# Fitting a nanobody to a PilZ domain

A tryptophan on a β-strand is the landmark of this site, with more strand residues on one side of it and an acidic loop on the other. The target is a PilZ domain-containing protein from unclassified Candidatus Rokubacteria, possibly just one domain of it. All the structures and binding outcomes here are computational estimates, and none has been measured.

Target: MEEKRKHPRARVYWDVTVWKVSVEDETGTQWDGETVDLSPGGVKVRFAGTLEPGTQVTLIFAPPDGGPIISARASVVRRDARGHSFAFAALSYADYVRLQKMVKART

Starting nanobody: QVQLVESGGGLVQPGGSLRLSCAASRSLSRFLLVGWYRQAPGKERESVASHLAGGKLIYADSVKGRFTISRDNAKNTVYLQMNSLKPEDTAVYYCTTINKITGPWSWGQGTQVTVSS

Numbering runs sequentially along each chain, without an antibody scheme. At the start, binder Leu32, Ala53 and Lys100 lie against that tryptophan, target Trp19. Each trial makes replacements in the reference, meaning the best design so far, and is compared with it.

## CDR2 and CDR3 along the strands

Here G54H+K56N, both in CDR2, is examined. Predicted binding is greatly diminished. Binder Gly54 sits lightly by target Gln30, and Lys56 skims target Asp15, Thr17 and Asp32. The variant cannot be placed reliably, so its contacts offer no explanation. Crowding at 54 or losing a positive charge near the aspartates could be responsible.

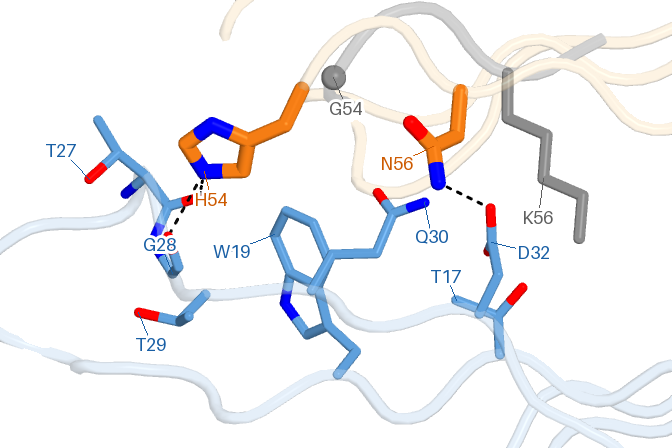
G54H+K56N near target Trp19, Gln30 and Asp32, with old side chains in gray, new ones in orange and target residues in blue. Here and below, any dashes link polar atoms that lie close in one sampled model; the text counts only contacts that most of the models share.

L52I+T102S may render the binder more potent than the reference, by the prediction, and both replacements are carried forward. In CDR2, Leu52 rests on target Thr17 and Ile60, whereas Ile52 only grazes them and Gln30. CDR3 position 102 stays marginal to target Arg73. These contacts do not explain the gain.

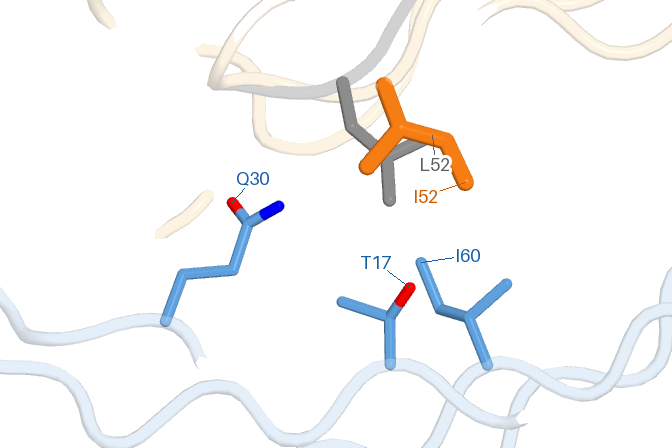
L52I beside target Thr17, Gln30 and Ile60.

Modeling suggests that, with A53S+I101N, the binder roughly retains its affinity, so the reference stands. Position 53 keeps its backbone hydrogen bond to target Gln30. In CDR3, Ile101 lies against target Glu26 and hydrogen-bonds through its backbone to Arg73, while Asn101 merely brushes Val21, Asp25 and Glu26. Firmer contacts from binder Leu33 to target Ile69 and binder Ile52 to target Thr17 may compensate.

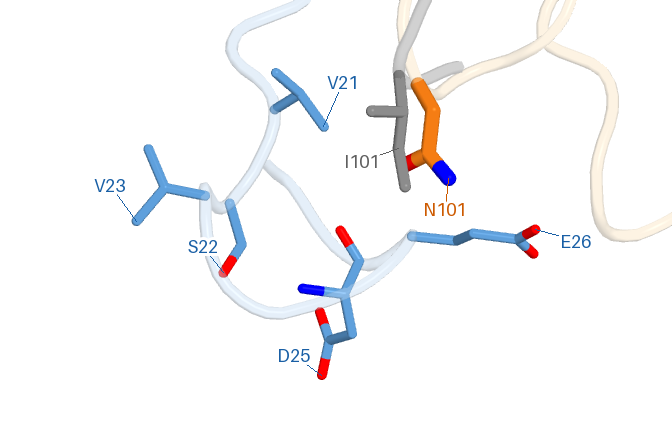
I101N by target Val21, Asp25 and Glu26.

## The flanks at target Glu26 and Ile69

What R30K+W105V produces is weaker predicted binding. CDR1 Arg30 forms a salt bridge with target Glu26, and CDR3 Trp105 covers target Ile69 and Ser71. Neither new side chain keeps a lasting contact, and binder Ile58 also leaves Ile69. Valine probably cannot span the surface an indole covers, and new contacts elsewhere, including binder Tyr37 on target Pro68, do not make up the loss.

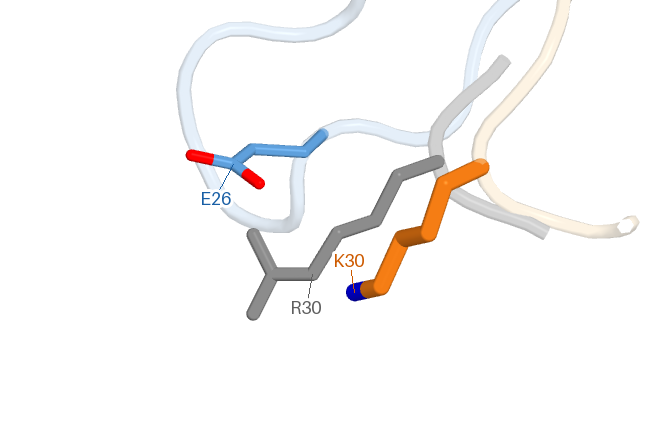
R30K near target Glu26.

For R30K+L32I, the computed call is no real difference. Lys30 again gives up the bridge to target Glu26, and CDR1 Ile32 keeps target Trp19 and Ile60 but loses Thr58. The bridge looks dispensable, which makes W105V the likelier cause of the previous drop.

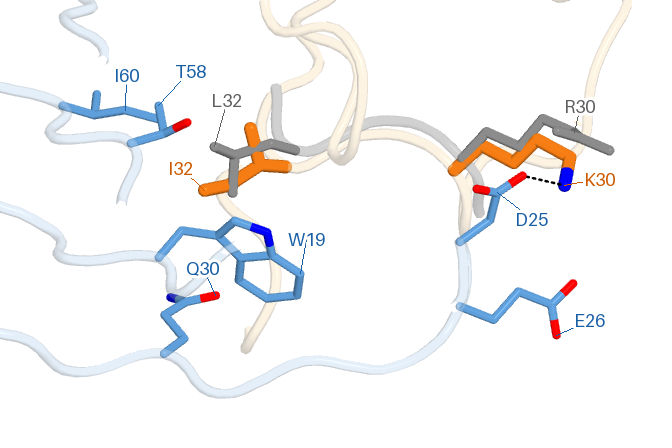
R30K+L32I with target Trp19, Glu26, Thr58 and Ile60.

Here S29G+R30L, both in CDR1, is examined. Predicted binding is essentially unaffected. Gly29 loses serine's faint contact with target Glu26, and Leu30 just brushes that residue, with no charge to pair with it. On target Ile69, binder Leu33 gains contact as Trp105 loses it. Again, the reference seems to depend little on the salt bridge.

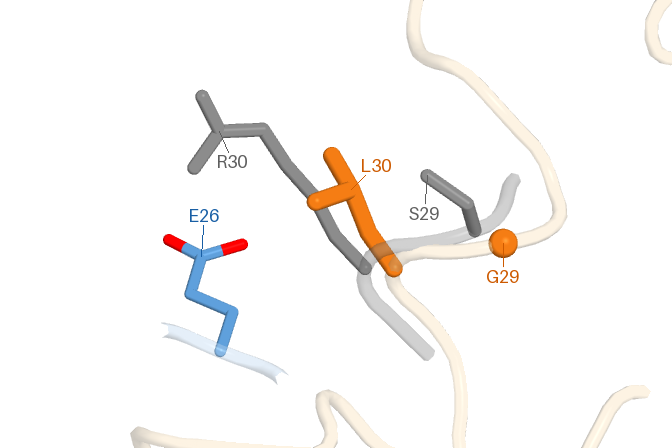
S29G+R30L near target Glu26.

L33Y+I101S may render the binder less potent in the model. CDR1 Tyr33 settles on target Ile69, where leucine only skims Ile60 and Ile69. Ser101, however, loses isoleucine's contact with target Glu26 and its backbone bond to Arg73. Serine may be too short here, although the tyrosine could also carry a cost.

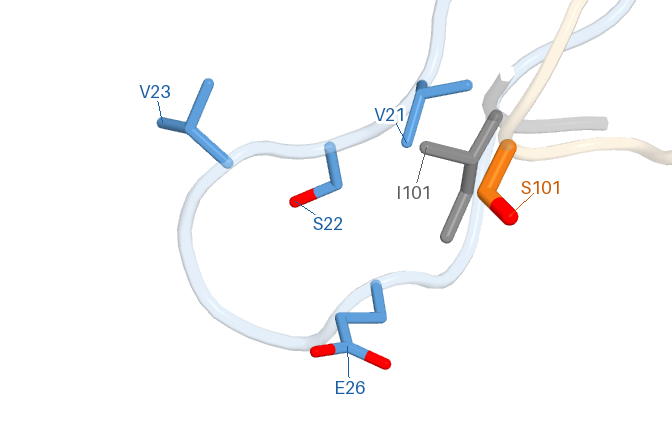
I101S by target Val21, Ser22 and Glu26.

## Around target Trp19 and Ile60

Modeling suggests that, with I98V+I101N, the binder gains a great deal of affinity, and this becomes the reference. CDR3 Val98 nestles against target Ile60 and Ser71, which the larger isoleucine only grazes. Asn101 trades the Glu26 and Arg73 contacts for hydrogen bonds to target Trp19 and the Ser22 backbone, and leans on Val21. Binder Lys100 loses a backbone bond to Trp19, but Leu32 and Ile52 close onto target Thr17, and Leu33 onto Ile69.

Since I101N gives no gain alongside A53S, its value seems to depend on context. Perhaps the smaller valine lets CDR3 seat so that the amide can reach its partners.

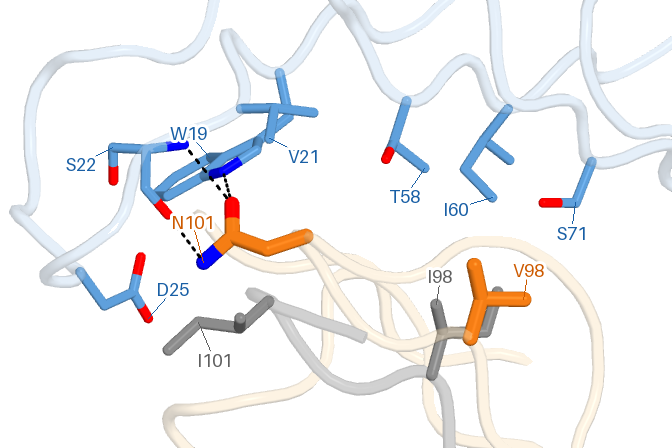
I98V+I101N among target Trp19, Val21, Ser22, Ile60 and Ser71.

What L33I+N101S produces is much weaker predicted binding. Ile33 keeps target Ile60 but loses Ile69, and Ser101 drops asparagine's hydrogen bonds, leaving a slight touch on target Val21. The nanobody moves on the surface, losing contacts with target Thr17 and the salt bridge from its Lys56 to target Asp15. A short hydroxyl apparently cannot stand in for the amide, though L33I may share the blame.

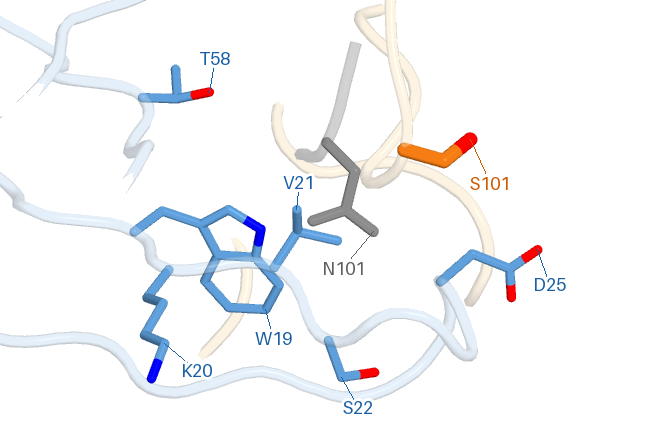
N101S near target Trp19, Val21 and Ser22.

For S29D+G54I, the computed call is worse. Asp29 loses serine's light contact with target Asp25 and puts a negative charge near the acidic loop. Ile54 reaches target Trp19 and Gln30 and adds a backbone bond to Gln30, but the binder repositions and its Val98 leaves target Ile60 and Ser71. Bulk at 54 may win local contacts at the expense of the overall fit.

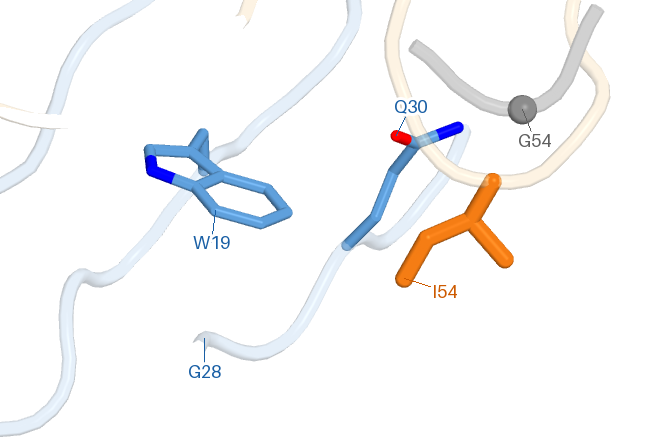
G54I beside target Trp19, Gly28 and Gln30.

Here V98N+N99H, both in CDR3, is examined. Predicted binding is sharply diminished. In the reference, Val98 sits on target Ile60 and Ser71, and Asn99 grazes target Thr58. No trustworthy arrangement emerges for the variant. A polar amide against Ile60 is a plausible problem, as is a bulky ring at 99.

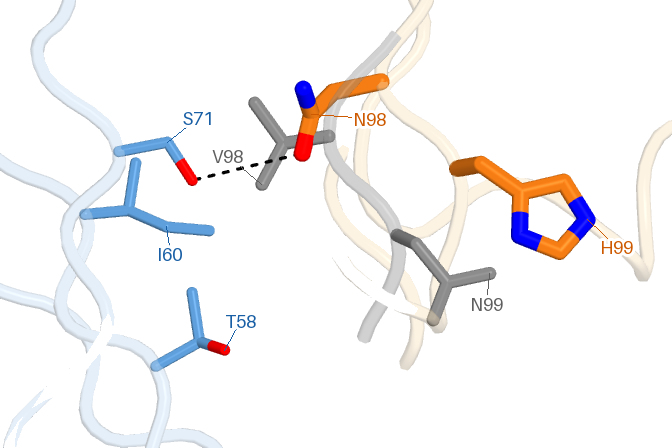
V98N+N99H near target Thr58, Ile60 and Ser71.

L32I+N101I may render the binder far less potent, according to the model. Ile32 keeps target Trp19 and Ile60 but loses Thr17 and Thr58. Ile101 has no side-chain hydrogen bonds to offer and only skims target Ser22 and Asp25. Binder Leu33 and Val98 also leave target Ile60, and the Asp15 salt bridge goes. L32I is tolerated in an earlier background, so suspicion falls mainly on the missing asparagine.

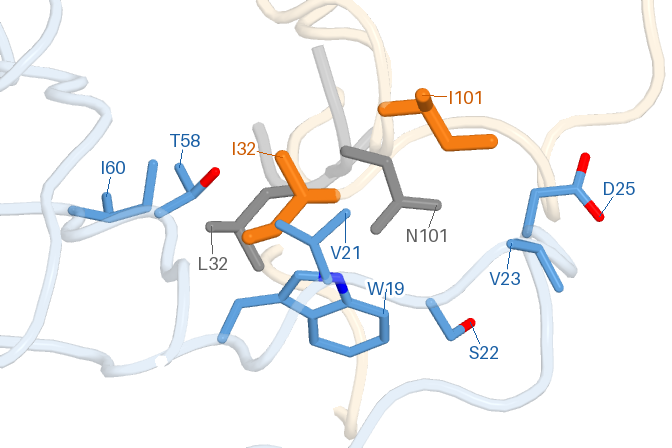
L32I+N101I with target Trp19, Ser22, Thr58 and Ile60.

Modeling suggests that, with N101I+P104E, the binder loses much of its affinity. Ile101 lies against target Glu26, giving up the bonds to Trp19 and Ser22, and CDR3 Glu104 loses proline's faint contact with target Ser71. Hydrogen bonds from binder Lys100 to target Thr58 and binder Trp105 to target Asp95 also disappear. Removing Asn101 is the common thread with the previous trial.

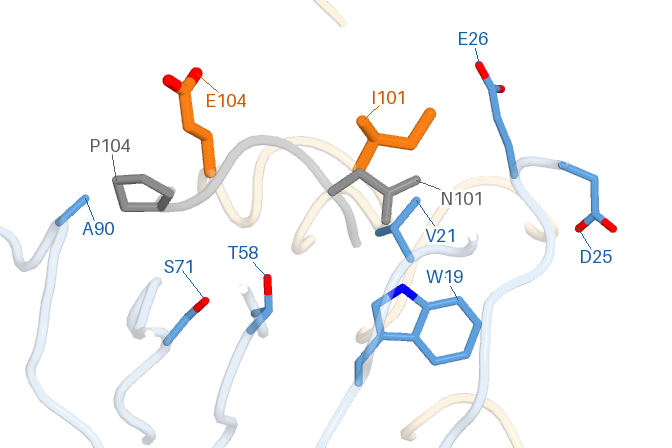
N101I+P104E with target Trp19, Val21, Glu26 and Ser71.

What K100M+W105H produces is far weaker predicted binding. Lys100 lies along target Trp19, with a backbone bond to Thr58, while Trp105 covers target Ile69 and Ser71 and hydrogen-bonds to Asp95. The variant has no dependable modeled position. Methionine removes a positive charge near the acidic loop and histidine shrinks the aromatic surface, so either could matter.

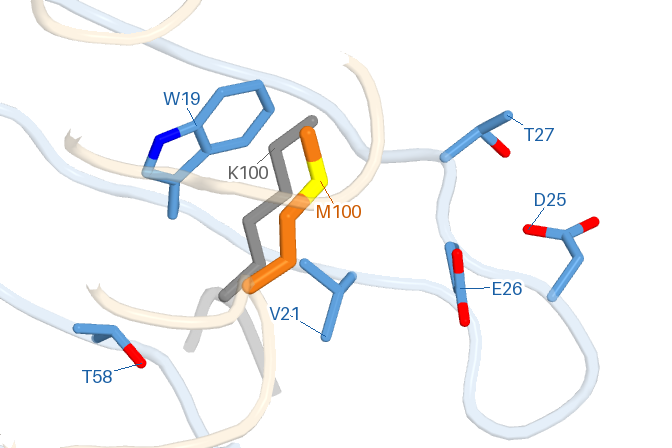
K100M near target Trp19, Glu26 and Thr58.

## Target Gln30 and the acidic loop

For A53S+N99G, the computed call is better, and both replacements join the reference. Ser53 keeps alanine's backbone bond to target Gln30 and adds a side-chain hydrogen bond, while Gly99 stays as marginal to target Thr58 as asparagine. The hydroxyl is an appealing explanation, but it makes no such bond in the earlier A53S trial, and glycine may help by easing the CDR3 backbone.

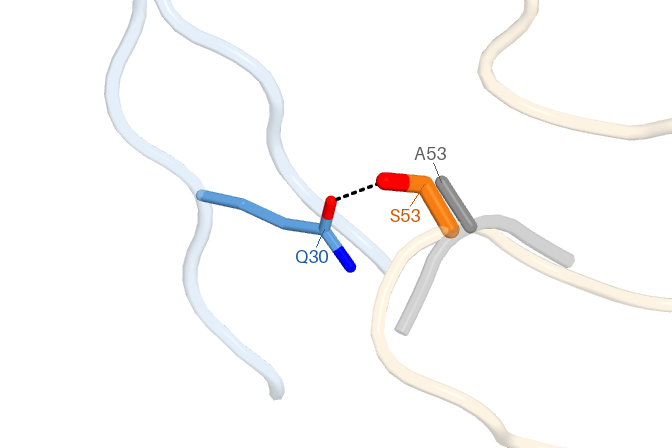
A53S beside target Gln30.

Here S29Y+P104E is examined. Predicted binding is enhanced, and the pair is kept. Tyr29 lies against target Glu26, which serine only brushes. Binder Arg30 and Lys100 now engage Glu26 too, and Asn101 meets target Asp25. Position 104 makes no lasting contact before or after, so the ring probably supplies the gain, though an effect on CDR3 shape is possible. That Glu104 is tolerated here further implicates N101I in the earlier loss.

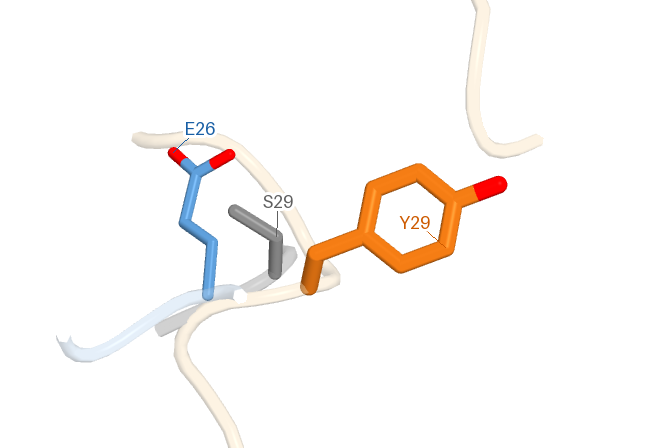
S29Y beside target Glu26.

## The whole interface

The best design overall carries S29Y+L52I+A53S+I98V+N99G+I101N+T102S+P104E. It is predicted to bind far better than the start, with a confidently modeled interface.

Final nanobody: QVQLVESGGGLVQPGGSLRLSCAASRSLYRFLLVGWYRQAPGKERESVASHISGGKLIYADSVKGRFTISRDNAKNTVYLQMNSLKPEDTAVYYCTTVGKNSGEWSWGQGTQVTVSS

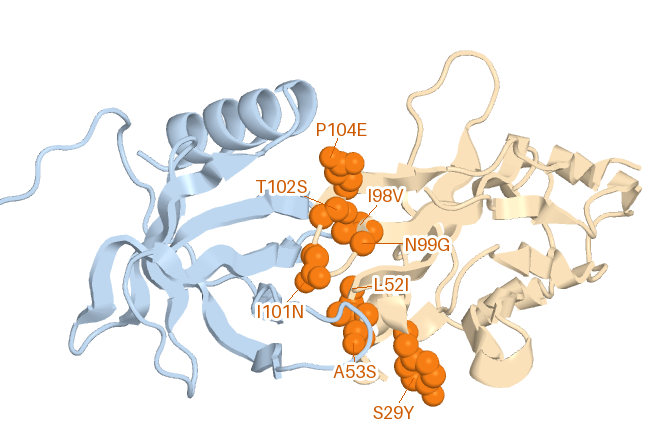
The final complex, with the target in pale blue, the binder in pale orange and side chains that differ from the start as orange spheres.

Because replacements come in pairs, individual preferences are inferences. The predictions favor compact hydrophobic side chains over the target's strands: binder Leu32 across Thr17, Trp19, Thr58 and Ile60, Ile52 on Thr17, Leu33 on Ile69, and Val98 on Ile60 and Ser71. They also favor a large aromatic, binder Trp105, over target Ile69 and Ser71.

The best-supported polar preference is binder Asn101, bonded to target Trp19 and the Ser22 backbone when Val98 is present. Around it, the favored design has binder Lys100 along target Trp19, Ser53 bonded to target Gln30, Lys56 paired with target Asp15, and Tyr29 against target Glu26. Binder Arg30 ends up paired with target Asp25, although its earlier bridge to Glu26 appears optional.

The predictions argue against bulk at binder position 54, a smaller side chain at 105, and serine or isoleucine in place of Asn101 once Val98 is in. More tentatively, they disfavor a polar residue at 98, an acid at 29, and losing the lysine at 56 or 100.